# A nanobody against an ADF-H domain

A glutamate on a β-strand, with an arginine close by, marks this site on the target, an ADF-H domain-containing protein from Fabaceae. All structures and binding effects here are computed, not measured.

Target sequence: MANAASGMAVHDDCKLRFLELKTKRTHRFIVFKIEEQQKQVIVEKLGEPAQGYEDFTASLPADECRYAVYDFEYLTEGNVPKSRIFFIAWSPDTSRVRSKMIYASSKDRFKRELDGIQVELQATDPTEMGLDVFKSRAN

Starting nanobody: DVQLVESGGGVVQPGGSLRLSCVASGYSIRYLIMGWYRQAPGKEREKVAHILRGGTLIYADSAKGRFTISRDESKNTVYLQMNSLRPEDTAAYYCRAVSLALEREYWGQGTLVTVSS

The predicted pose of the binder on its target:
Amino acid sequence: MANAASGMAVHDDCKLRFLELKTKRTHRFIVFKIEEQQKQVIVEKLGEPAQGYEDFTASLPADECRYAVYDFEYLTEGNVPKSRIFFIAWSPDTSRVRSKMIYASSKDRFKRELDGIQVELQATDPTEMGLDVFKSRAN
Amino acid sequence: DVQLVESGGGVVQPGGSLRLSCVASGYSIRYLIMGWYRQAPGKEREKVAHILRGGTLIYADSAKGRFTISRDESKNTVYLQMNSLRPEDTAAYYCRAVSLALEREYWGQGTLVTVSS
Repeated sequence: MANAASGMAVHDDCKLRFLELKTKRTHRFIVFKIEEQQKQVIVEKLGEPAQGYEDFTASLPADECRYAVYDFEYLTEGNVPKSRIFFIAWSPDTSRVRSKMIYASSKDRFKRELDGIQVELQATDPTEMGLDVFKSRAN
Repeated sequence: DVQLVESGGGVVQPGGSLRLSCVASGYSIRYLIMGWYRQAPGKEREKVAHILRGGTLIYADSAKGRFTISRDESKNTVYLQMNSLRPEDTAAYYCRAVSLALEREYWGQGTLVTVSS
């Protein structure tokens, strides 16, 4: 019998801030955190539009799981500016096993609340979300 | 609306340097993808460099190692530092701005760079 994932509610801010990122481009990234006591996913951090890759990777704690979305900008070979909205499941090897399990089991349900995700990355260390990974997956 | 004004062009000897400036008005460059393009007589306009909103730098092969794009948000200005100039760099240089949010593209009037031996 497949056991259903723990029922994590999605705080209204998650959808609201994601919609702002998607439609108004007022946030470059959003970091989401599961509040285990309240059994919900919340917005923890918002990235300014002028922030970039280095700011995004610095926003993720080294030893704790998070979800994130990142509006990755790039220039095509024809010099057309574009962006792609990435969903990042950050599960560092040094994080607690229970946290990894909770984030893994809640991911698909949470991601479905964010209409417009274009690419998903699962990362356990910084090399799995290097600039080269974003560039290769954006196309 | 965004307006772009380039300056800093001129006549320089091979091996020399110039710094081009592009002052934006009407919108903050923190929300814009900024770039420099050039067009030599009889040739198509080509990319020289771009700086994305988050600071990612993109250079044409011909510019790598010699040119540096940078920006100063406090002055709403984008720069192109051009070093080790060659006669092949002779062109009109244009500033480009793109807003993904507004789905708009803007160009300046250009500034002339002449590298003569």

Numbering is sequential along each chain, not by an antibody scheme. The glutamate is target Glu73, initially salt-bridged to binder Arg53 in CDR2. Each trial alters the best design so far, the template. Changed residues are always the binder's, and the partners they touch are the target's.

## Trial 1: G54Y

Gly54 in CDR2 grazes Arg28, Ala50, Gln51, Gly52 and Glu73. Built from the starting design, G54Y is predicted to be much the weaker binder. It has no reliable pose, perhaps because the ring lacks room.

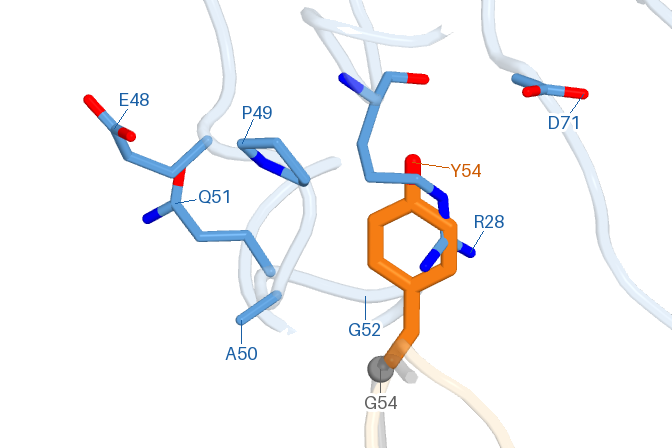
G54Y overlaid on the earlier pose near target Arg28 and Gly52, with the old side chain gray, the new orange and target residues blue. The close-ups each come from a single predicted structure, whose polar contacts are dashed; the text counts only contacts that most of the models share.

## Trial 2: R30S, R53T

Arg30 in CDR1 salt-bridges Glu48, while Arg53 pairs with Asp71 and Glu73 but lies near the positive Arg28. Together, the changes stabilize the modelled complex, and this becomes the template. Ser30 only brushes Pro49 and Ala50. Thr53 keeps the backbone hydrogen bond to Glu73, and its hydroxyl bonds to Arg28 and Glu73. Relieving repulsion may outweigh the lost salt bridges, though neither change is isolated.

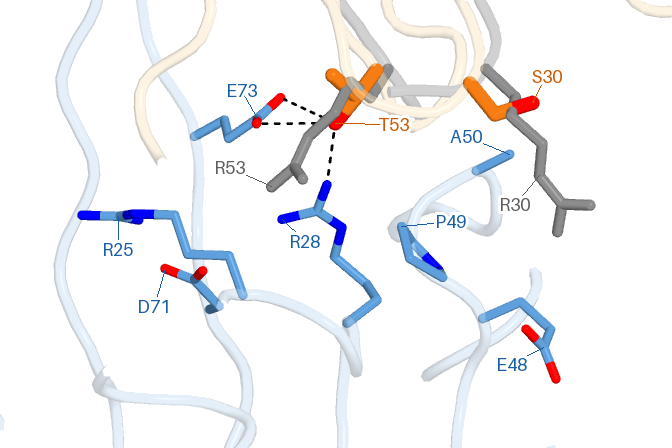
R53T and R30S with target Arg28, Glu48, Asp71 and Glu73.

## Trial 3: H50M

His50 in CDR2 rests against Leu75. H50M is probably far looser than the template, by prediction. Methionine still reaches Leu75, but binder Arg96 loses its hydrogen bond to the Asn79 backbone, so the rigid ring may help organize its neighbours.

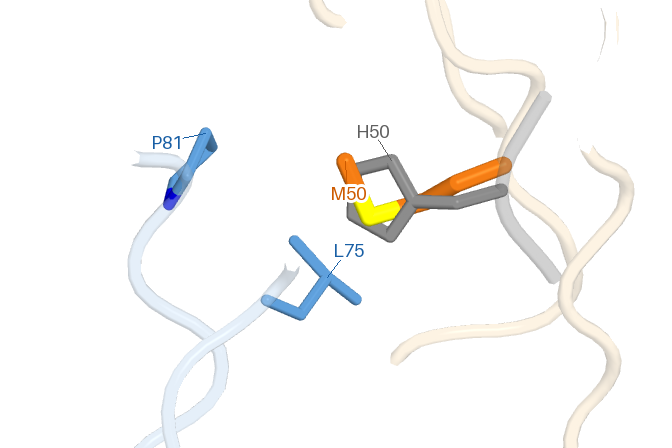
H50M with target Leu75 and Pro81.

## Trial 4: V98L

Val98 in CDR3 sits on Pro81. The computed call for V98L is a large loss. Leucine keeps that contact and binder Leu52 gains Leu75, but binder Ile33 leaves Pro81 and binder Ala101 leaves Arg25. The longer side chain may prop the surfaces apart.

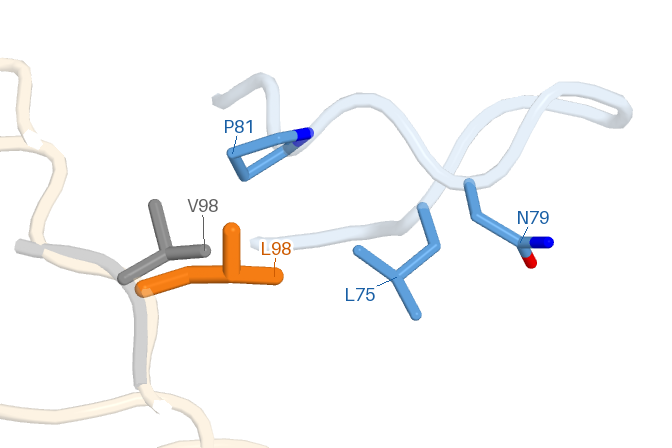
V98L with target Leu75, Asn79 and Pro81.

## Trial 5: S30D, L52P, T53L, L100Y

Ser30 brushes Pro49 and Ala50, Leu52 leans on Glu73, Thr53 bonds to Arg28 and Glu73, and Leu100 in CDR3 covers Arg25, Pro81 and Lys82. In the model, this variant seems to bind far less strongly than the template. No dependable pose emerges, and the blame cannot be divided.

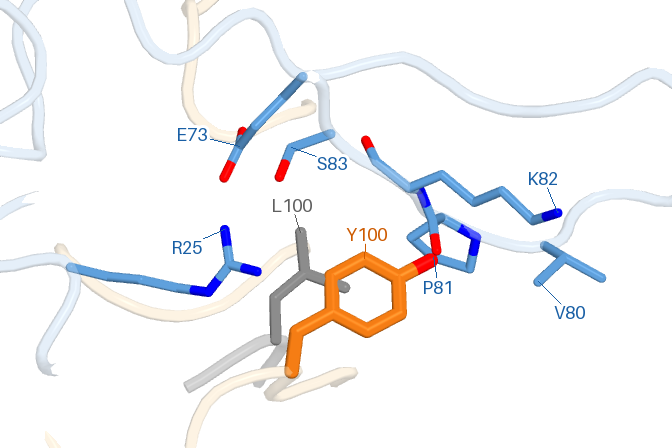
L100Y overlaid on the earlier pose, with target Arg25, Pro81 and Lys82.

## Trial 6: L100T

Here Leu100, lying against Arg25, Pro81 and Lys82, changes alone. The variant is predicted to bind much less tightly than the template. Its placement is uncertain, but threonine is plausibly too short and polar to cover the aliphatic stems of arginine and lysine.

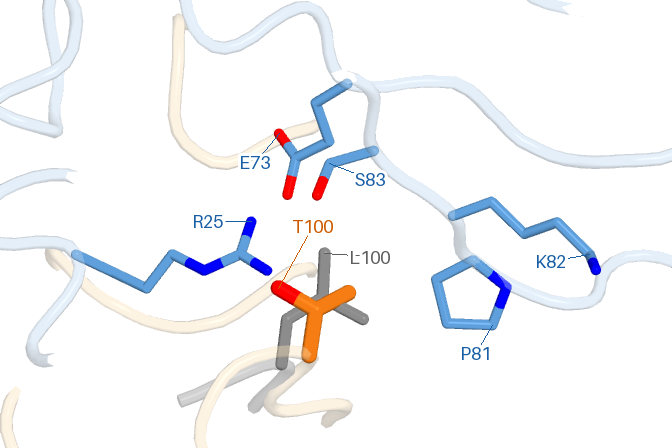
L100T with target Arg25, Pro81 and Lys82.

## Trial 7: I33M, G54N

Ile33 in CDR1 contacts Glu73 and Pro81, and Gly54 skims the target loop from Pro49 to Gly52. Built from the template, this variant is computed to be much the weaker binder. It finds no convincing pose. Crowding at binder position 54 would fit trial 1, but methionine may contribute.

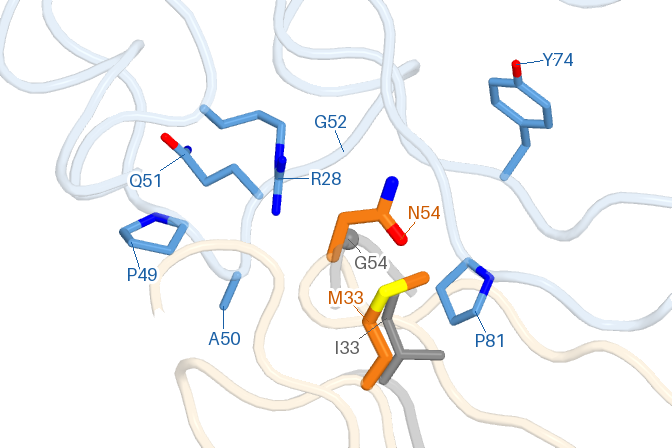
G54N and I33M with target Gly52, Tyr74 and Pro81.

## Trial 8: S30F, L100V

Ser30 lightly touches Pro49 and Ala50, while Leu100 spans Arg25, Pro81 and Lys82. The pair of changes greatly destabilizes the predicted complex. There is no trustworthy pose. Valine may fall short, as threonine seems to, although phenylalanine could also be responsible.

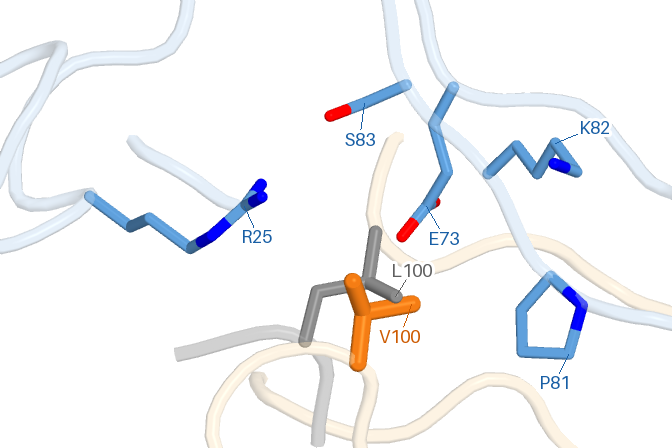
L100V with target Arg25, Pro81 and Lys82.

## Trial 9: L52I, G54L

In CDR2, Leu52 lies against Glu73, which Gly54 also grazes. This variant is expected to be far looser than the template. Its contacts cannot be assigned; either branching nearer the backbone at 52 or bulk at 54 could disturb the loop.

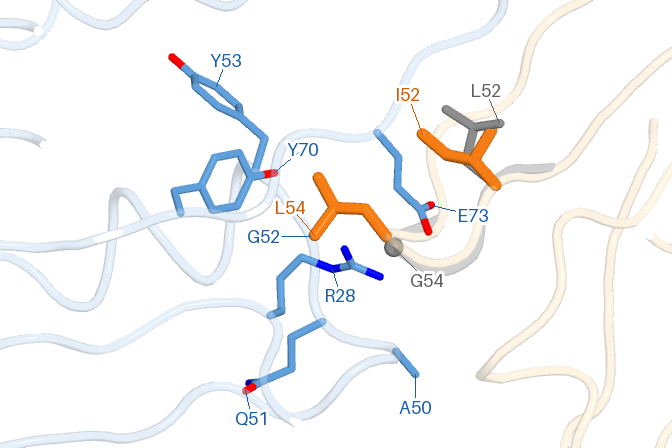
G54L and L52I overlaid on the earlier pose, with target Arg28, Gly52 and Glu73.

## Trial 10: S30V

Ser30 makes only glancing contact with Pro49 and Ala50. The computed call for S30V is a gain, and it joins the template. Valine settles against Ala50, probably supplying a small hydrophobic contact that serine cannot.

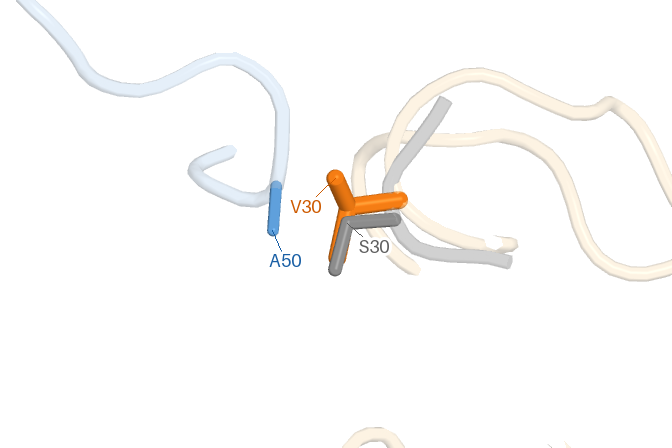
S30V with target Ala50.

## Trial 11: V30S, Y31K, I33S, R104S

In CDR1, Val30 touches Ala50, Tyr31 touches Pro49, and Ile33 meets Glu73 and Pro81. Arg104 in CDR3 has no lasting partner. The modelled variant seems to bind more strongly than the template, and replaces it.

Ser30 returns to a light touch, Ser33 keeps Pro81, and Lys31 and Ser104 make no steady contact. Elsewhere in the binder, Tyr37 gains Asn79, Leu52 gains Tyr74, and Gly54 bonds backbone to backbone with Gly52, while Thr53 loses its Arg28 bond and its packing against Glu73. A trimmer CDR1 may let CDR2 seat better, but no single change can take the credit.

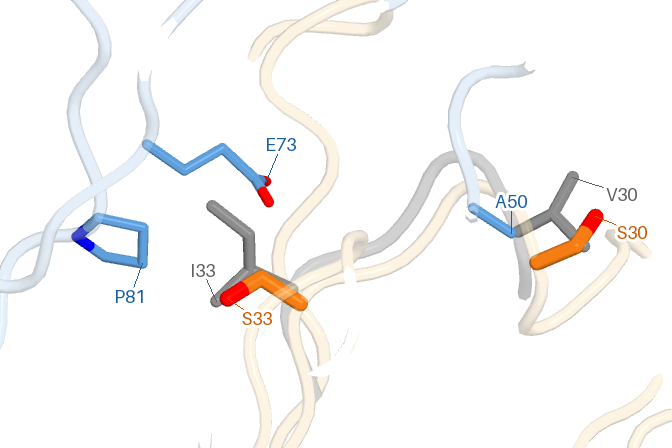
I33S and V30S with target Ala50, Glu73 and Pro81.

## Trial 12: S33Y, H50N, T53G, G54L

Ser33 touches Pro81, His50 touches Leu75, and both Thr53 and Gly54 hydrogen-bond to Glu73. These changes strongly destabilize the computed complex. The binder shifts, none of the new residues holds a contact, and framework Tyr37 and Lys47 release Asn79. Too much of the CDR2 anchor is probably removed.

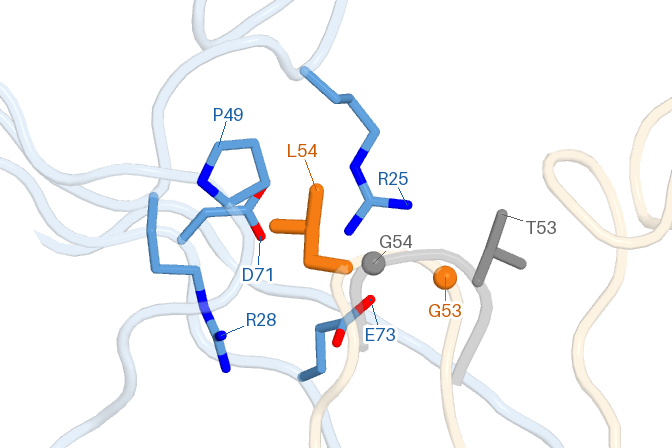
G54L and T53G with target Arg28, Pro49 and Glu73, the old binder overlaid on the new pose.

## Trial 13: G54D

The Gly54 backbone hydrogen-bonds to Gly52 and Glu73. Prediction flags G54D as probably far looser than the template. Aspartate touches Gly52, but both bonds disappear and its carboxylate lies near Glu73. Repulsion likely compounds a general intolerance of side chains here.

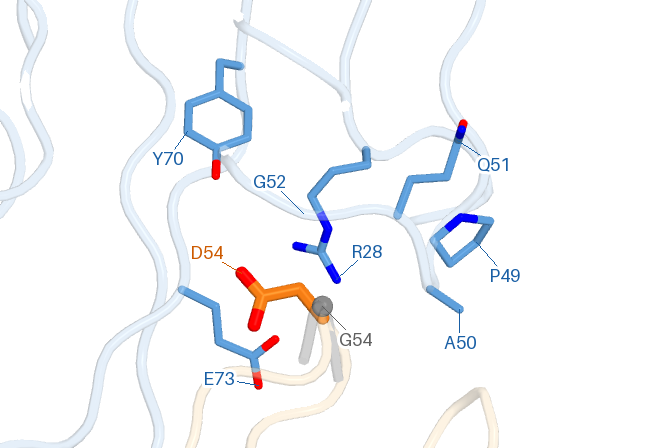
G54D with target Arg28, Gly52 and Glu73.

## Trial 14: K31Y, T53R, T56S, E105D

Thr53 contacts Pro49 and bonds to Glu73, whereas Lys31, Thr56 in CDR2 and Glu105 in CDR3 have no stable partners. The predicted call is a large loss. No reliable pose results, even though Tyr31 and Arg53 are starting residues. Renewed repulsion from target Arg28 is one possible cause.

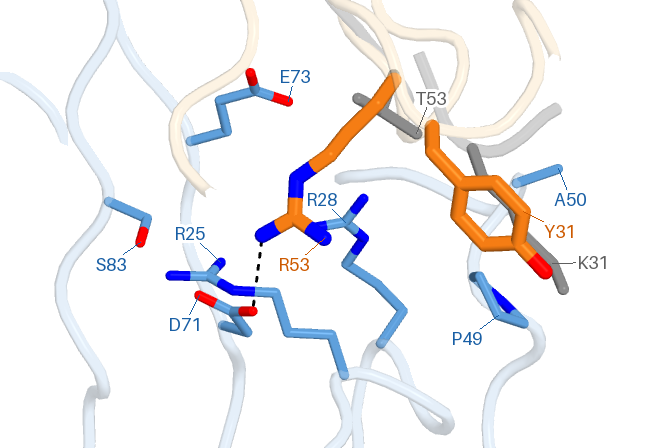
T53R and K31Y with target Arg28, Pro49 and Glu73.

## Trial 15: L52F, L100T

Leu52 lies on Glu73 and Tyr74, and Leu100 on Arg25 and Lys82. The modelled variant seems to bind much less strongly than the template. Phenylalanine adds Leu75 and Pro81, but Thr100 merely grazes Pro81. The binder moves, its Gly54 and Thr56 bonding to Arg28 while its framework leaves Asn79. The new contacts apparently cannot repay those lost, and L100T was already unfavourable alone.

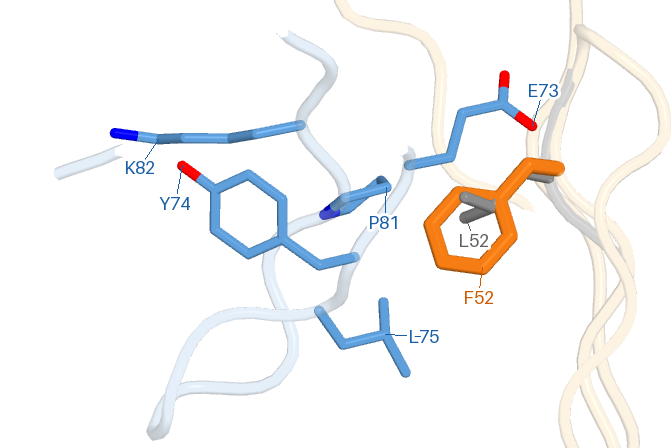
L52F with target Glu73, Tyr74, Leu75 and Pro81, the old binder overlaid on the new pose.

## Trial 16: L52R, T53S, R96K, L100I

Leu52 and Thr53 engage Glu73, Arg96 in CDR3 bonds to the Asn79 backbone, and Leu100 covers Arg25 and Lys82. This variant is predicted to bind far less tightly than the template. Without a credible pose, the contacts cannot explain which change matters.

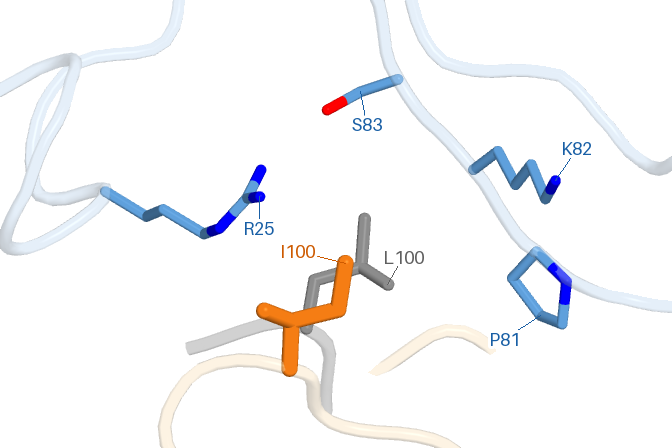
L100I overlaid on the earlier pose, with target Arg25, Pro81 and Lys82.

## The final design

The best design comes from trial 11 and is predicted to bind far better than the start. It carries R30S, Y31K, I33S, R53T and R104S.

Final sequence: DVQLVESGGGVVQPGGSLRLSCVASGYSISKLSMGWYRQAPGKEREKVAHILTGGTLIYADSAKGRFTISRDESKNTVYLQMNSLRPEDTAAYYCRAVSLALESEYWGQGTLVTVSS

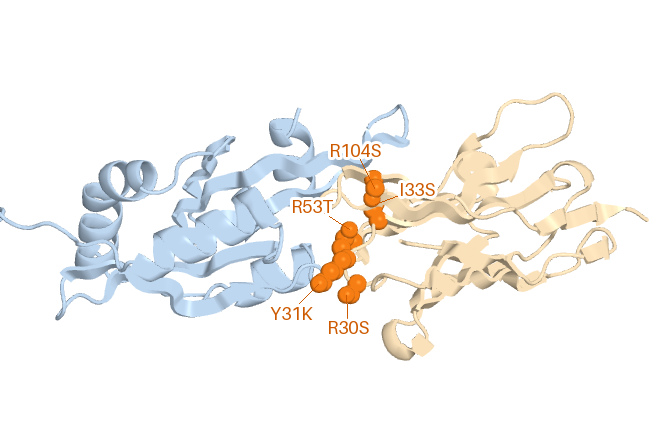
The final complex, with the target pale blue, the binder pale orange and side chains that differ from the start as orange spheres.

## What this target wants

The predictions favor a compact CDR2 against target Glu73, with a small, neutral hydrogen-bonding residue, Thr53, followed by Gly54, whose backbone reaches target Gly52. Around them, binder Leu52 covers Glu73 and Tyr74, and binder His50 and Ile58 meet Leu75.

In CDR3, they favor valine at 98 against Pro81 and leucine at 100 along Arg25 and Lys82, with Ala101 also on Arg25. Binder Tyr37, Lys47 and Arg96 hold Asn79. CDR1 is more forgiving: valine at 30 helps on its own, yet the best design has serines at 30 and 33.

The clearest things to avoid are a side chain at binder position 54, methionine at 50, leucine at 98 and threonine at 100. Arginine at 53 is also suspect, though the evidence comes only from combined changes.